Side-chain swaps in a nanobody modelled against an aminomethyltransferase folate-binding domain-containing protein

The target was an aminomethyltransferase folate-binding domain-containing protein, with this sequence: MSSTEPRRTALDALHRSLGATMTDFAGWDMPLRYGSERDEHNAVRTKAGLFDLSHMGEITVFGPAAAALLDHALVGNISGVKSGRARYTMICGEDGGILDDLIVYRLGDTEYLVVANASNAQVVLDALVERSAGFDAEVRDDRDAYALLAVQGPESAGILASLTDADVAGLKYYAGLPGTVAGVPALVARTGYTGEDGFELFVKPAHAVELWQALTEAGEAAGLVPCGLSCRDTLRLEAGMPLYGNELSPSSRPSTPVSAGW

The starting binder was a nanobody, numbered here sequentially rather than by an antibody scheme: QVQLVESGGGLVQAGGSLRLSCAASGFTLSDFVVAWYRQAPGKEREWVAAISGGDGTTKYADSVKGRFTISRDNAKNTVYLQMNSLKPEDTAVYYCYVVGPGGYWGQGTQVTVSA

Folding the sequences together gives this model.
């Protein structure tokens, strides 16, 4: 019999103090929204939004054969990803299913950070561990080792640049560099799901509240607002849709079964 | 404008072949993982094959290995699925999908394999 108490991120108390509507998502008690989903969505499109994504599935793969393991376990040539870069890819099931769409960061020649969707994190972890047999590499569940904050929107680069010695201007899309943000050690990645420019910041959980508060302060004049999972879904869906004036149905998104007869 | 358009579906007898195309417009496919999915009536959508950007590494579902071949022509911004030795159980709507932020699905093309 397993406990059903949802997990909480390092920012849980802060979200509640901000008046967030909380929801159980993938076994985590997460902010659905802090106010209006529409206002949060629009803030990301026109200014910037701040997200807690610490529920995502961080998995570290490390060792002399880490690249070879990932080439075996995932679609594509992960060993061809340059150090400091990232690649979206798939992890497939043995019997013809897809387990997740995920991103892989190459932190060094022998160290990779895999970030899976929260709902698939355990399945991805189990698959990577199983597929690691015979490789001189290890797979470590690091979901408790990270907090993940995202700053997304056209103002995001300026906000982040005011707080870091990392070369934000030179950081390419799908790249990540170690740096310091507001005095906190971080992996600073130019990645996101919103279709806007944006950054994801991986820090130790002990620094999450401090980092959130620093970003909030630095972003206030630029219109940065806290954003929940509800607008993250609508931003992600909108970014993947054709652009002429008729909106398509959101029901055809990846990893969700769809009815026959479209 | 961003679109994925599948084509090449149709009716074919068991043992026959079809070649599906997934043509992208409004963006460049060459750096993305592209996959084919299919959905038979009354069943969940299932993954069929994928091809990486860059080096073109391919992966296949067990049910289609040896019969289907995924390929890409980056000059035409198009990914193909060559389907040989077709069986009635391959009957489905086939969808192209591009892996990335937001993800992109095509509209689907019907493949029907008669006994």
């Amino acid at each position: 019999m397993s406990s059903t108490e949802p997990r909480r991120t390092a920012l849980d108390a802060l979200h509640r103090s901000l008046g967030a509507t909380m929801t159980d998502f993938a076994g985590w008690d997460m902010p659905l929204r802090y106010g209006s989903e529409r206002d949060e969505h629009n803030a990301v499109r026109t200014k910037a939004g701040l997200f807690d994504l610490s529920h995502m599935g961080e998995i570290t793969v490390f060792g002399p054969a880490a690249a070879a393991l990932l080439d075996h376990a995932l679609v594509g040539n992960i060993s061809g990803v340059k150090s400091g870069r990232a690649r979206y890819t798939m992890i497939c099931g043995e019997d013809g299913g897809i387990l997740d769409d995920l991103i892989v960061y190459r932190l060094g020649d022998t160290e990779y950070l895999v970030v899976a969707n929260a709902s698939n994190a355990q399945v991805v972890l189990d698959a990577l561990v199983e597929r690691s047999a015979g490789f001189d590499a290890e797979v470590r569940d690091d979901r408790d080792a990270y907090a993940l904050l995202a700053v997304q929107g056209p103002e995001s680069a300026g906000i982040l640049a005011s707080l870091t010695d990392a070369d934000v201007a030179g950081l390419k899309y799908y790249a990540g560099l170690p740096g310091t943000v507001a005095g906190v050690p971080a992996l600073v990645a130019r990645t996101g799901y919103t279709g806007e420019d944006g950054f994801e910041l991986f820090v130790k959980p002990a620094h999450a509240v401090e980092l959130w508060q620093a970003l909030t302060e630095a972003g206030e004049a630029a219109g940065l607002v806290p954003c929940g999972l509800s607008c993250r879904d609508t931003l992600r869906l909108e970014a993947g849709m054709p652009l002429y004036g008729n909106e398509l149905s959101p029901s055809s998104r990846p990893s969700t079964p769809v009815s026959a007869g479209w | 404008q961003v679109q994925l358009v599948e084509s090449g579906g149709g009716l074919v007898q068991a043992g026959g072949s079809l070649r599906l195309s997934c043509a992208a417009s409004g963006f460049t496919l060459s750096d993305f993982v592209v996959a084919w999915y299919r959905q038979a009536p009354g069943k969940e959508r299932e993954w069929v094959a994928a091809i990486s950007g860059g080096d073109g590494t391919t992966k296949y579902a067990d049910s289609v290995k040896g019969r289907f071949t995924i390929s890409r022509d980056n000059a035409k911004n198009t990914v193909y699925l060559q389907m040989n030795s077709l069986k009635p159980e391959d009957t489905a709507v086939y969808y192209c999908y591009v892996v990335g932020p937001g993800g992109y699905w095509g509209q689907g093309t019907q493949v029907t394999v008669s006994a």

All structures and effects on binding below are computational predictions, judged from modelled interfaces rather than measured.

1. The first variant carried the swap A35F in CDR1 of the binder, where the small alanine had packed against the target's M90. It scored far below the starting design, which remained the running best. No reliable pose emerged, so the phenylalanine could not be assigned any contacts. A ring offers more hydrophobic surface than a methyl group but needs much more room, and the space beside M90 was probably too tight.

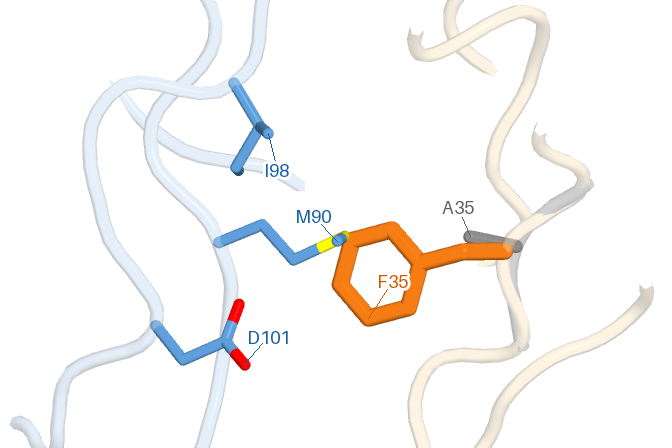
The A35F variant is laid onto the earlier design's pose near target M90, I98 and D101, with the old side chain gray, the new one orange and the target's residues blue. The close-ups each come from a single predicted structure, whose polar contacts are dashed; the discussion ignores those that don't recur across predictions.

2. The swap Y104D replaced a CDR3 tyrosine that only grazed the target's G240. The modelled interface deteriorated sharply, and the tyrosine stayed. The variant could not be placed on the target with confidence. So light a contact hardly explained the loss, although a short, negatively charged side chain may have been a poor neighbor for the backbone carbonyls around target A239 and G240.

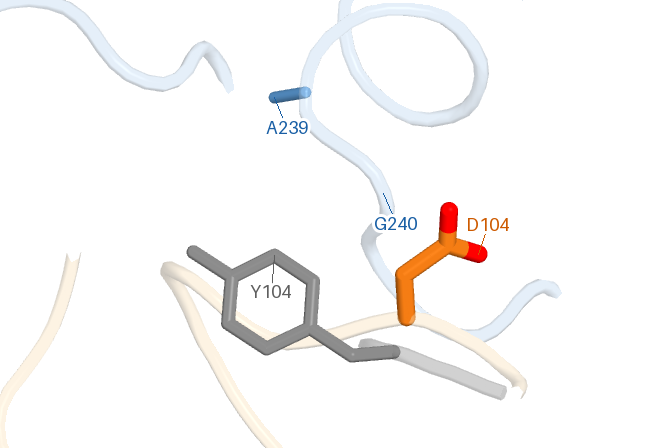
The Y104D swap is shown beside target A239 and G240.

3. In Y104R, the same binder tyrosine at the edge of target G240 became arginine. This variant scored about level with the running best and was not carried forward. The pose shifted, and the arginine formed a hydrogen bond to the backbone of target A239 while packing against M241. Arginine combines a long, partly nonpolar stem with a tip that donates hydrogen bonds. Taken with the aspartate result, this suggested that the position accepted a large side chain able to reach the target, with no need for an aromatic ring.

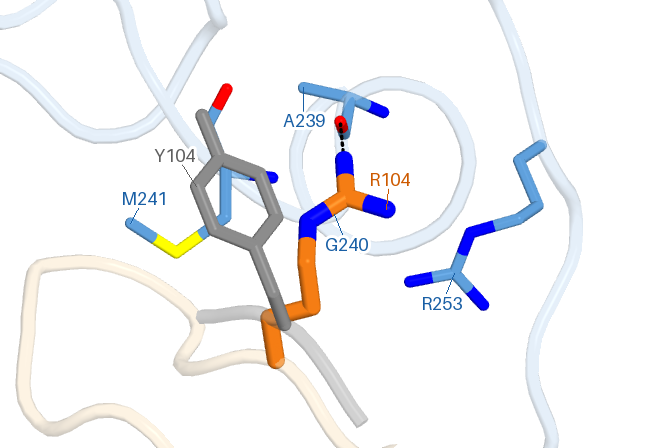
The Y104R swap is shown with target A239, G240, M241 and R253.

4. Two CDR3 swaps, Y97A and V99F, were made together. The binder's Y97 had packed against target M90 and D101 and hydrogen-bonded to D101, while its V99 had nestled against target Y88, T89, M90 and D101. The pair scored below the running best, and both were dropped. The model settled on no dependable pose. Alanine could not supply the tyrosine's hydrogen bond, and phenylalanine may have crowded a site that fitted valine, but the blame could not be divided between them.

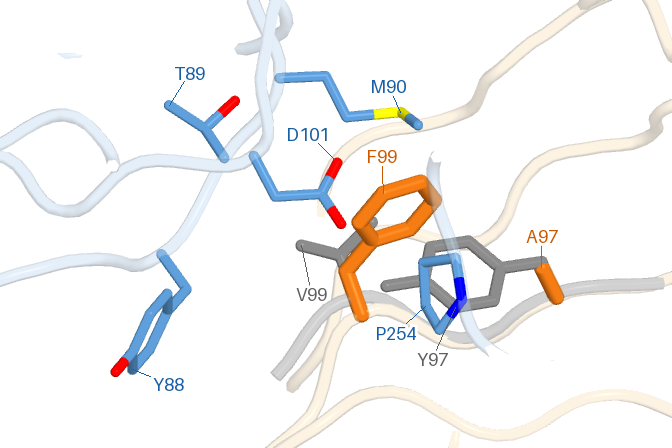
The Y97A and V99F variant is laid onto the earlier design's pose near target Y88, T89, M90 and D101.

5. The swap A35Y put tyrosine in place of the CDR1 alanine that lay against target M90. The result was a score far below the running best, so the alanine was retained. As with phenylalanine, the placement of the binder was uncertain. An added hydroxyl did not rescue the ring, which supported the inference that bulk was the difficulty here.

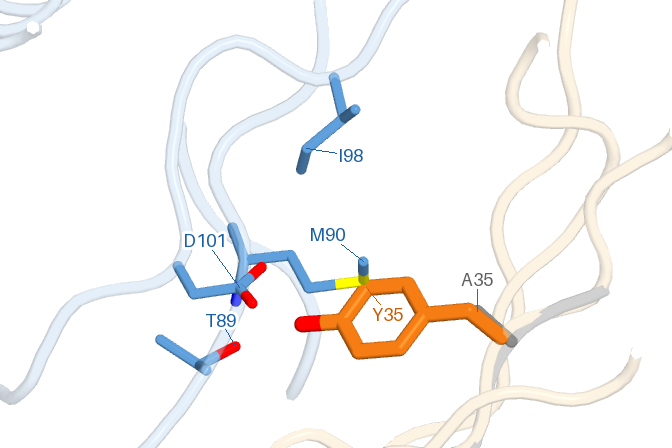
The A35Y variant is laid onto the earlier design's pose among target T89, M90, I98 and D101.

6. The binder's P101, a CDR3 proline resting on the target's Y88, was exchanged in P101M. The modelled interface deteriorated severely, and the swap was discarded. There was no trustworthy pose from which to read new contacts. Proline both stacks well on aromatic rings and restrains the backbone, so a flexible methionine may have cost the loop its shape as well as its fit against Y88.

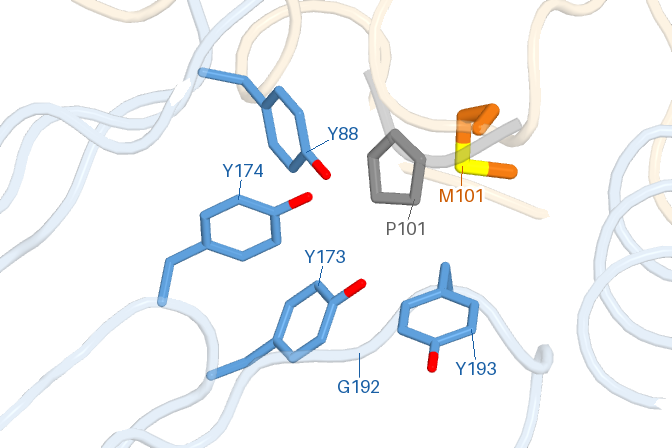
The P101M swap is shown near target Y88, Y174, G192 and Y193.

7. The swap L29I altered a CDR1 leucine that had no consistent contact with the target. It scored below the running best, which was still the starting design. The pose became uncertain, and target contacts offered no explanation. Isoleucine branches closer to the backbone than leucine, and might have disturbed the way CDR1 packed onto the nanobody itself.

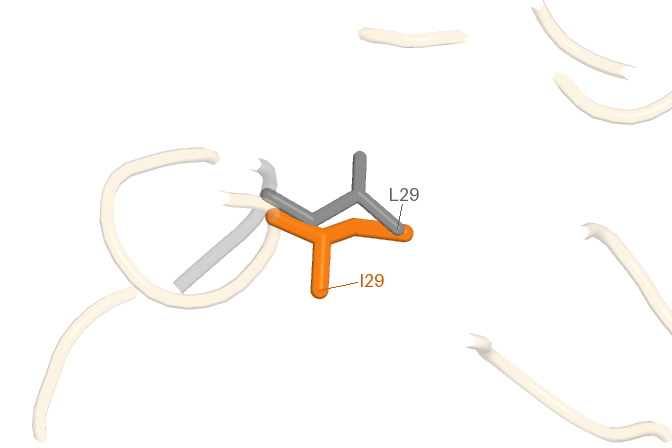
The L29I variant is laid onto the earlier design's pose, with no target residue close enough to be drawn.

8. In CDR2, G54Y added a side chain to a glycine that had made no lasting contact with the target. The modelled interface improved greatly, and this variant became the running best. The new tyrosine packed against the target's R87. The pose also shifted, so that binder D55 gained a hydrogen bond to the backbone of target N77 and binder P101 met target G192. An aromatic face can lie along an arginine and interact favorably with its positive charge. That pairing, together with the resettling of the binder, was a likely source of the gain.

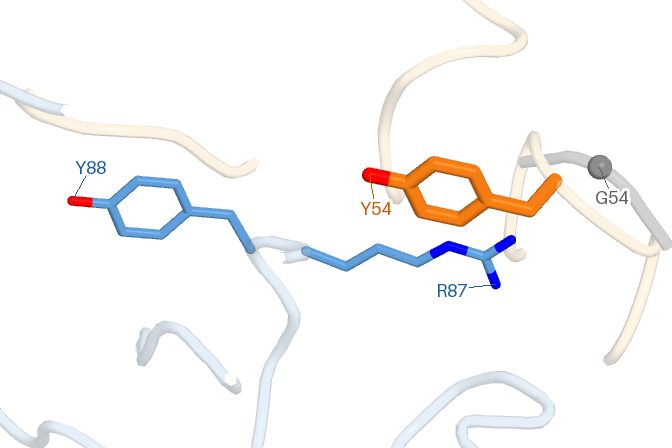
The G54Y swap is shown next to target R87 and Y88.

9. With Y54 in place, V33Y enlarged a CDR1 valine that packed against target V75, T89 and M90. The variant fell far below the running best and was set aside. It yielded no convincing pose. Valine had already been closely surrounded by a largely nonpolar patch, and tyrosine probably could not fit without pushing the proteins apart, much as was inferred for the rings at binder position 35.

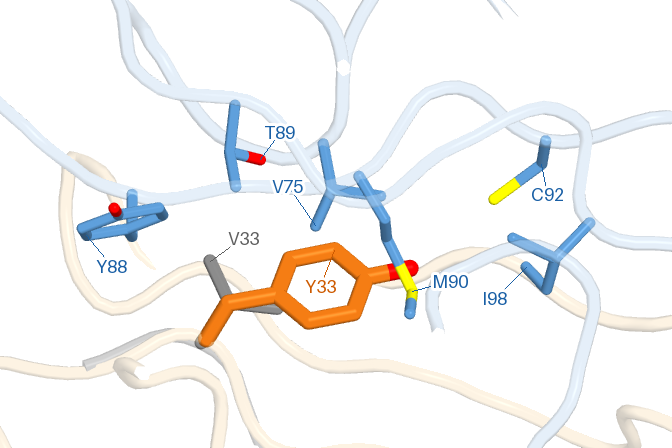
The V33Y variant is laid onto the earlier design's pose near target V75, Y88, T89 and M90.

10. The swap Y97E replaced the CDR3 tyrosine that packed against the target's D101 and hydrogen-bonded to it. A steep deterioration of the modelled interface followed, and Y97 was kept. The variant's position on the target was not reliably predicted. A charged glutamate cannot donate a hydrogen bond to aspartate and would be expected to repel it. Both this variant and the earlier one containing Y97A were consistent with a need for the tyrosine, although only this one tested the position alone.

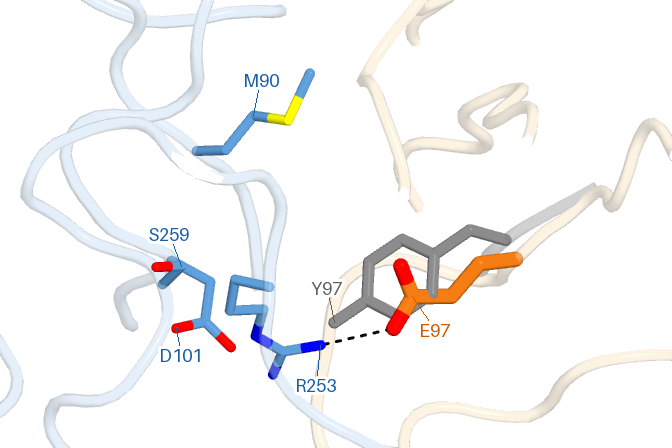
The Y97E swap is shown with target M90, D101, R253 and S259.

11. The binder's Y54, packed against target R87, became arginine in Y54R. This scored far below the running best, which kept its tyrosine. The pose moved, and the new arginine lay close to R87, bringing like charges together. The loss of the aromatic face, compounded by repulsion, was the likely cause.

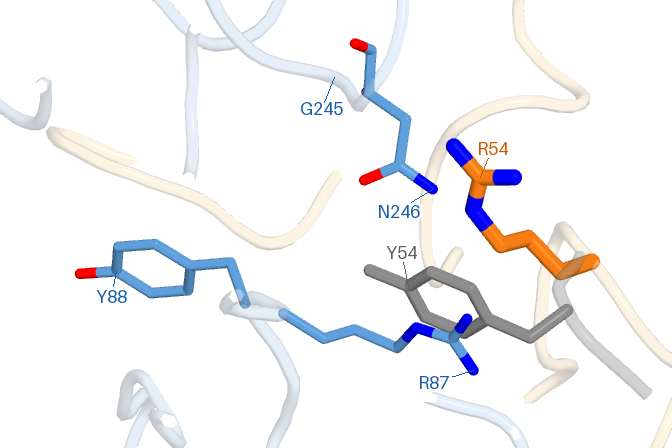
The Y54R swap is shown near target R87, Y88, G245 and N246.

12. This variant combined A35W in CDR1 with Y54D in CDR2, replacing the alanine beside target M90 and the tyrosine on target R87. The modelled interface deteriorated markedly, and neither swap was adopted. No credible pose was found. Aspartate might in principle have paired with R87, but it came with a tryptophan at a position where smaller rings had already scored poorly. Crowding there could have accounted for the whole result, leaving the effect of aspartate unknown.

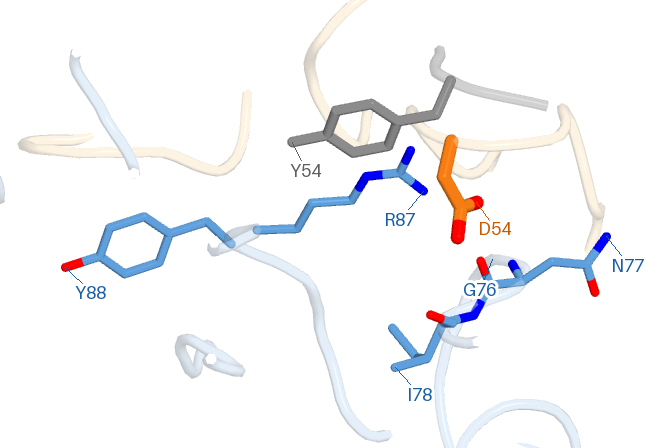
The Y54D swap is laid onto the earlier design's pose near target G76, N77, R87 and Y88.

13. The swap G102N changed a CDR3 glycine that just brushed the target's R236. The variant scored above the running best and took its place, now carrying Y54 and N102. The asparagine hydrogen-bonded to the backbone of target Y193 and R236 and packed against G240. As the pose adjusted, binder V2 reached target M241, and binder P101 lost its contact with target G192 while its backbone gained a hydrogen bond to target R236. A compact, neutral amide can both donate and accept hydrogen bonds, which probably suited this patch of exposed backbone.

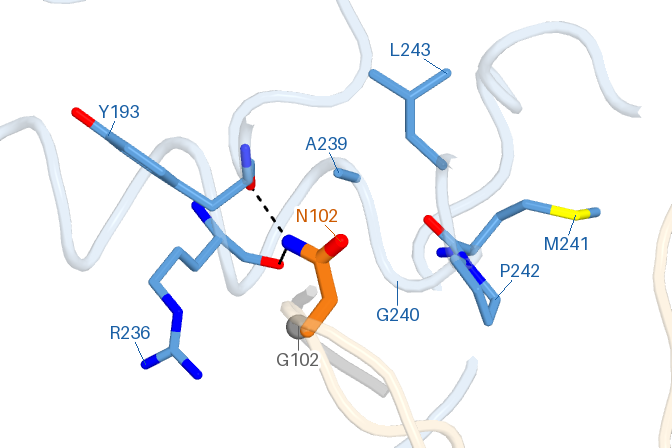
The G102N swap is shown among target Y193, R236, A239, G240 and M241.

14. In Y54Q, glutamine replaced the CDR2 tyrosine lying against target R87. The score dropped far below that of the running best, and the tyrosine again stayed. Glutamine still packed against R87. Elsewhere, binder W47 gained contact with target G97, and binder T57 packed against target G76 but lost its hydrogen bond to that residue's backbone. Since glutamine is uncharged, repulsion could not be the whole story at position 54. Touching R87 was apparently not enough, and the broad aromatic ring best explained why tyrosine outscored glycine, arginine and glutamine.

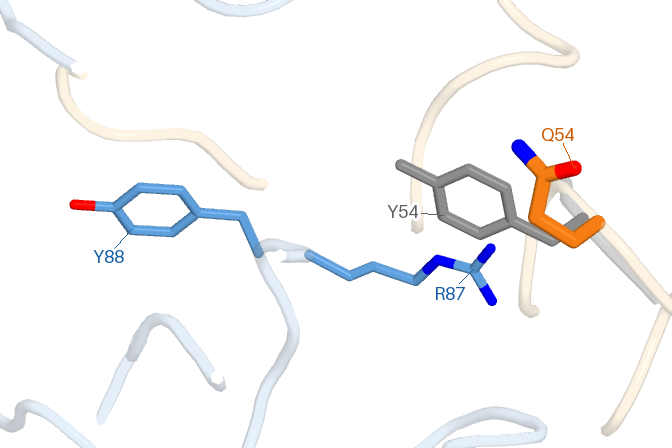
The Y54Q swap is shown beside target R87 and Y88.

15. The swaps T28S in CDR1 and A50P in CDR2 were made together. The binder's T28 had no regular contact with the target, while its A50 packed against target V75. The modelled interface improved, and both swaps entered the running best. Serine likewise stayed clear of the target, whereas proline kept the contact with V75 and also reached M90. In the shifted pose, binder W47 hydrogen-bonded to the backbone of target G93 and G97 and packed against G97, while binder A35 lost touch with M90. The compact proline ring may have filled the nonpolar patch more fully, but neither swap was tested alone, so neither could be given the credit.

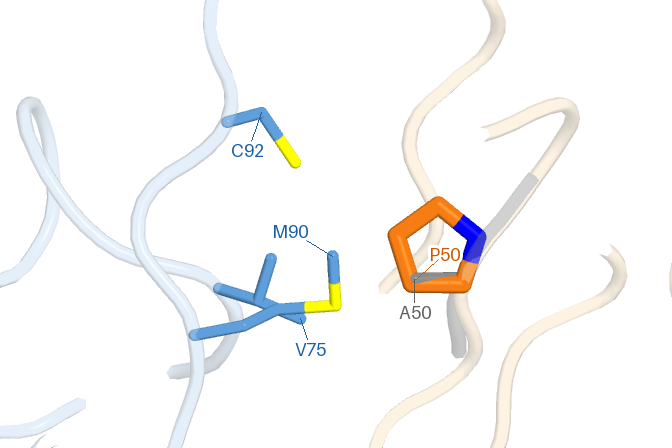
The A50P swap is shown against target V75, M90 and C92.

The best design overall carried T28S, A50P, G54Y and G102N. It scored far above the start, and its interface was predicted with confidence. Its sequence was: QVQLVESGGGLVQAGGSLRLSCAASGFSLSDFVVAWYRQAPGKEREWVAPISGYDGTTKYADSVKGRFTISRDNAKNTVYLQMNSLKPEDTAVYYCYVVGPNGYWGQGTQVTVSA

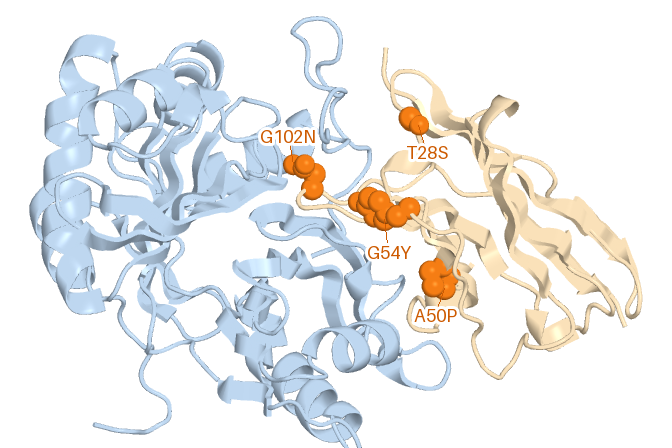
The whole final complex is shown with the target in pale blue, the binder in pale orange and the side chains that differ from the start as orange spheres.

Against this target, the predictions favor compact, nonpolar side chains over the patch formed by target V75, T89 and M90. Binder V33, P50 and V99 covered it in the final model, with A35 kept small alongside. Around that center, they favor an aromatic ring at binder position 54 against target R87, a tyrosine at 97 to hydrogen-bond with target D101, a proline at 101 against target Y88, and a small amide at 102 to meet the backbone of target Y193 and R236. Binder position 104 accepted either tyrosine or arginine. Binder W47, D55, T57 and K59 also hydrogen-bonded to the target's backbone, although none was varied, and binder D62 remained near the like-charged target D95, with unknown effect.

The predictions weigh against aromatic bulk at binder positions 33 and 35, acidic side chains at 97 and 104, arginine or glutamine at 54, and methionine at 101. They also favor leaving binder L29 alone, despite its lack of steady target contact. The clearest modelled gains from single swaps came where a glycine with little or no contact received a side chain matched to the target surface beside it.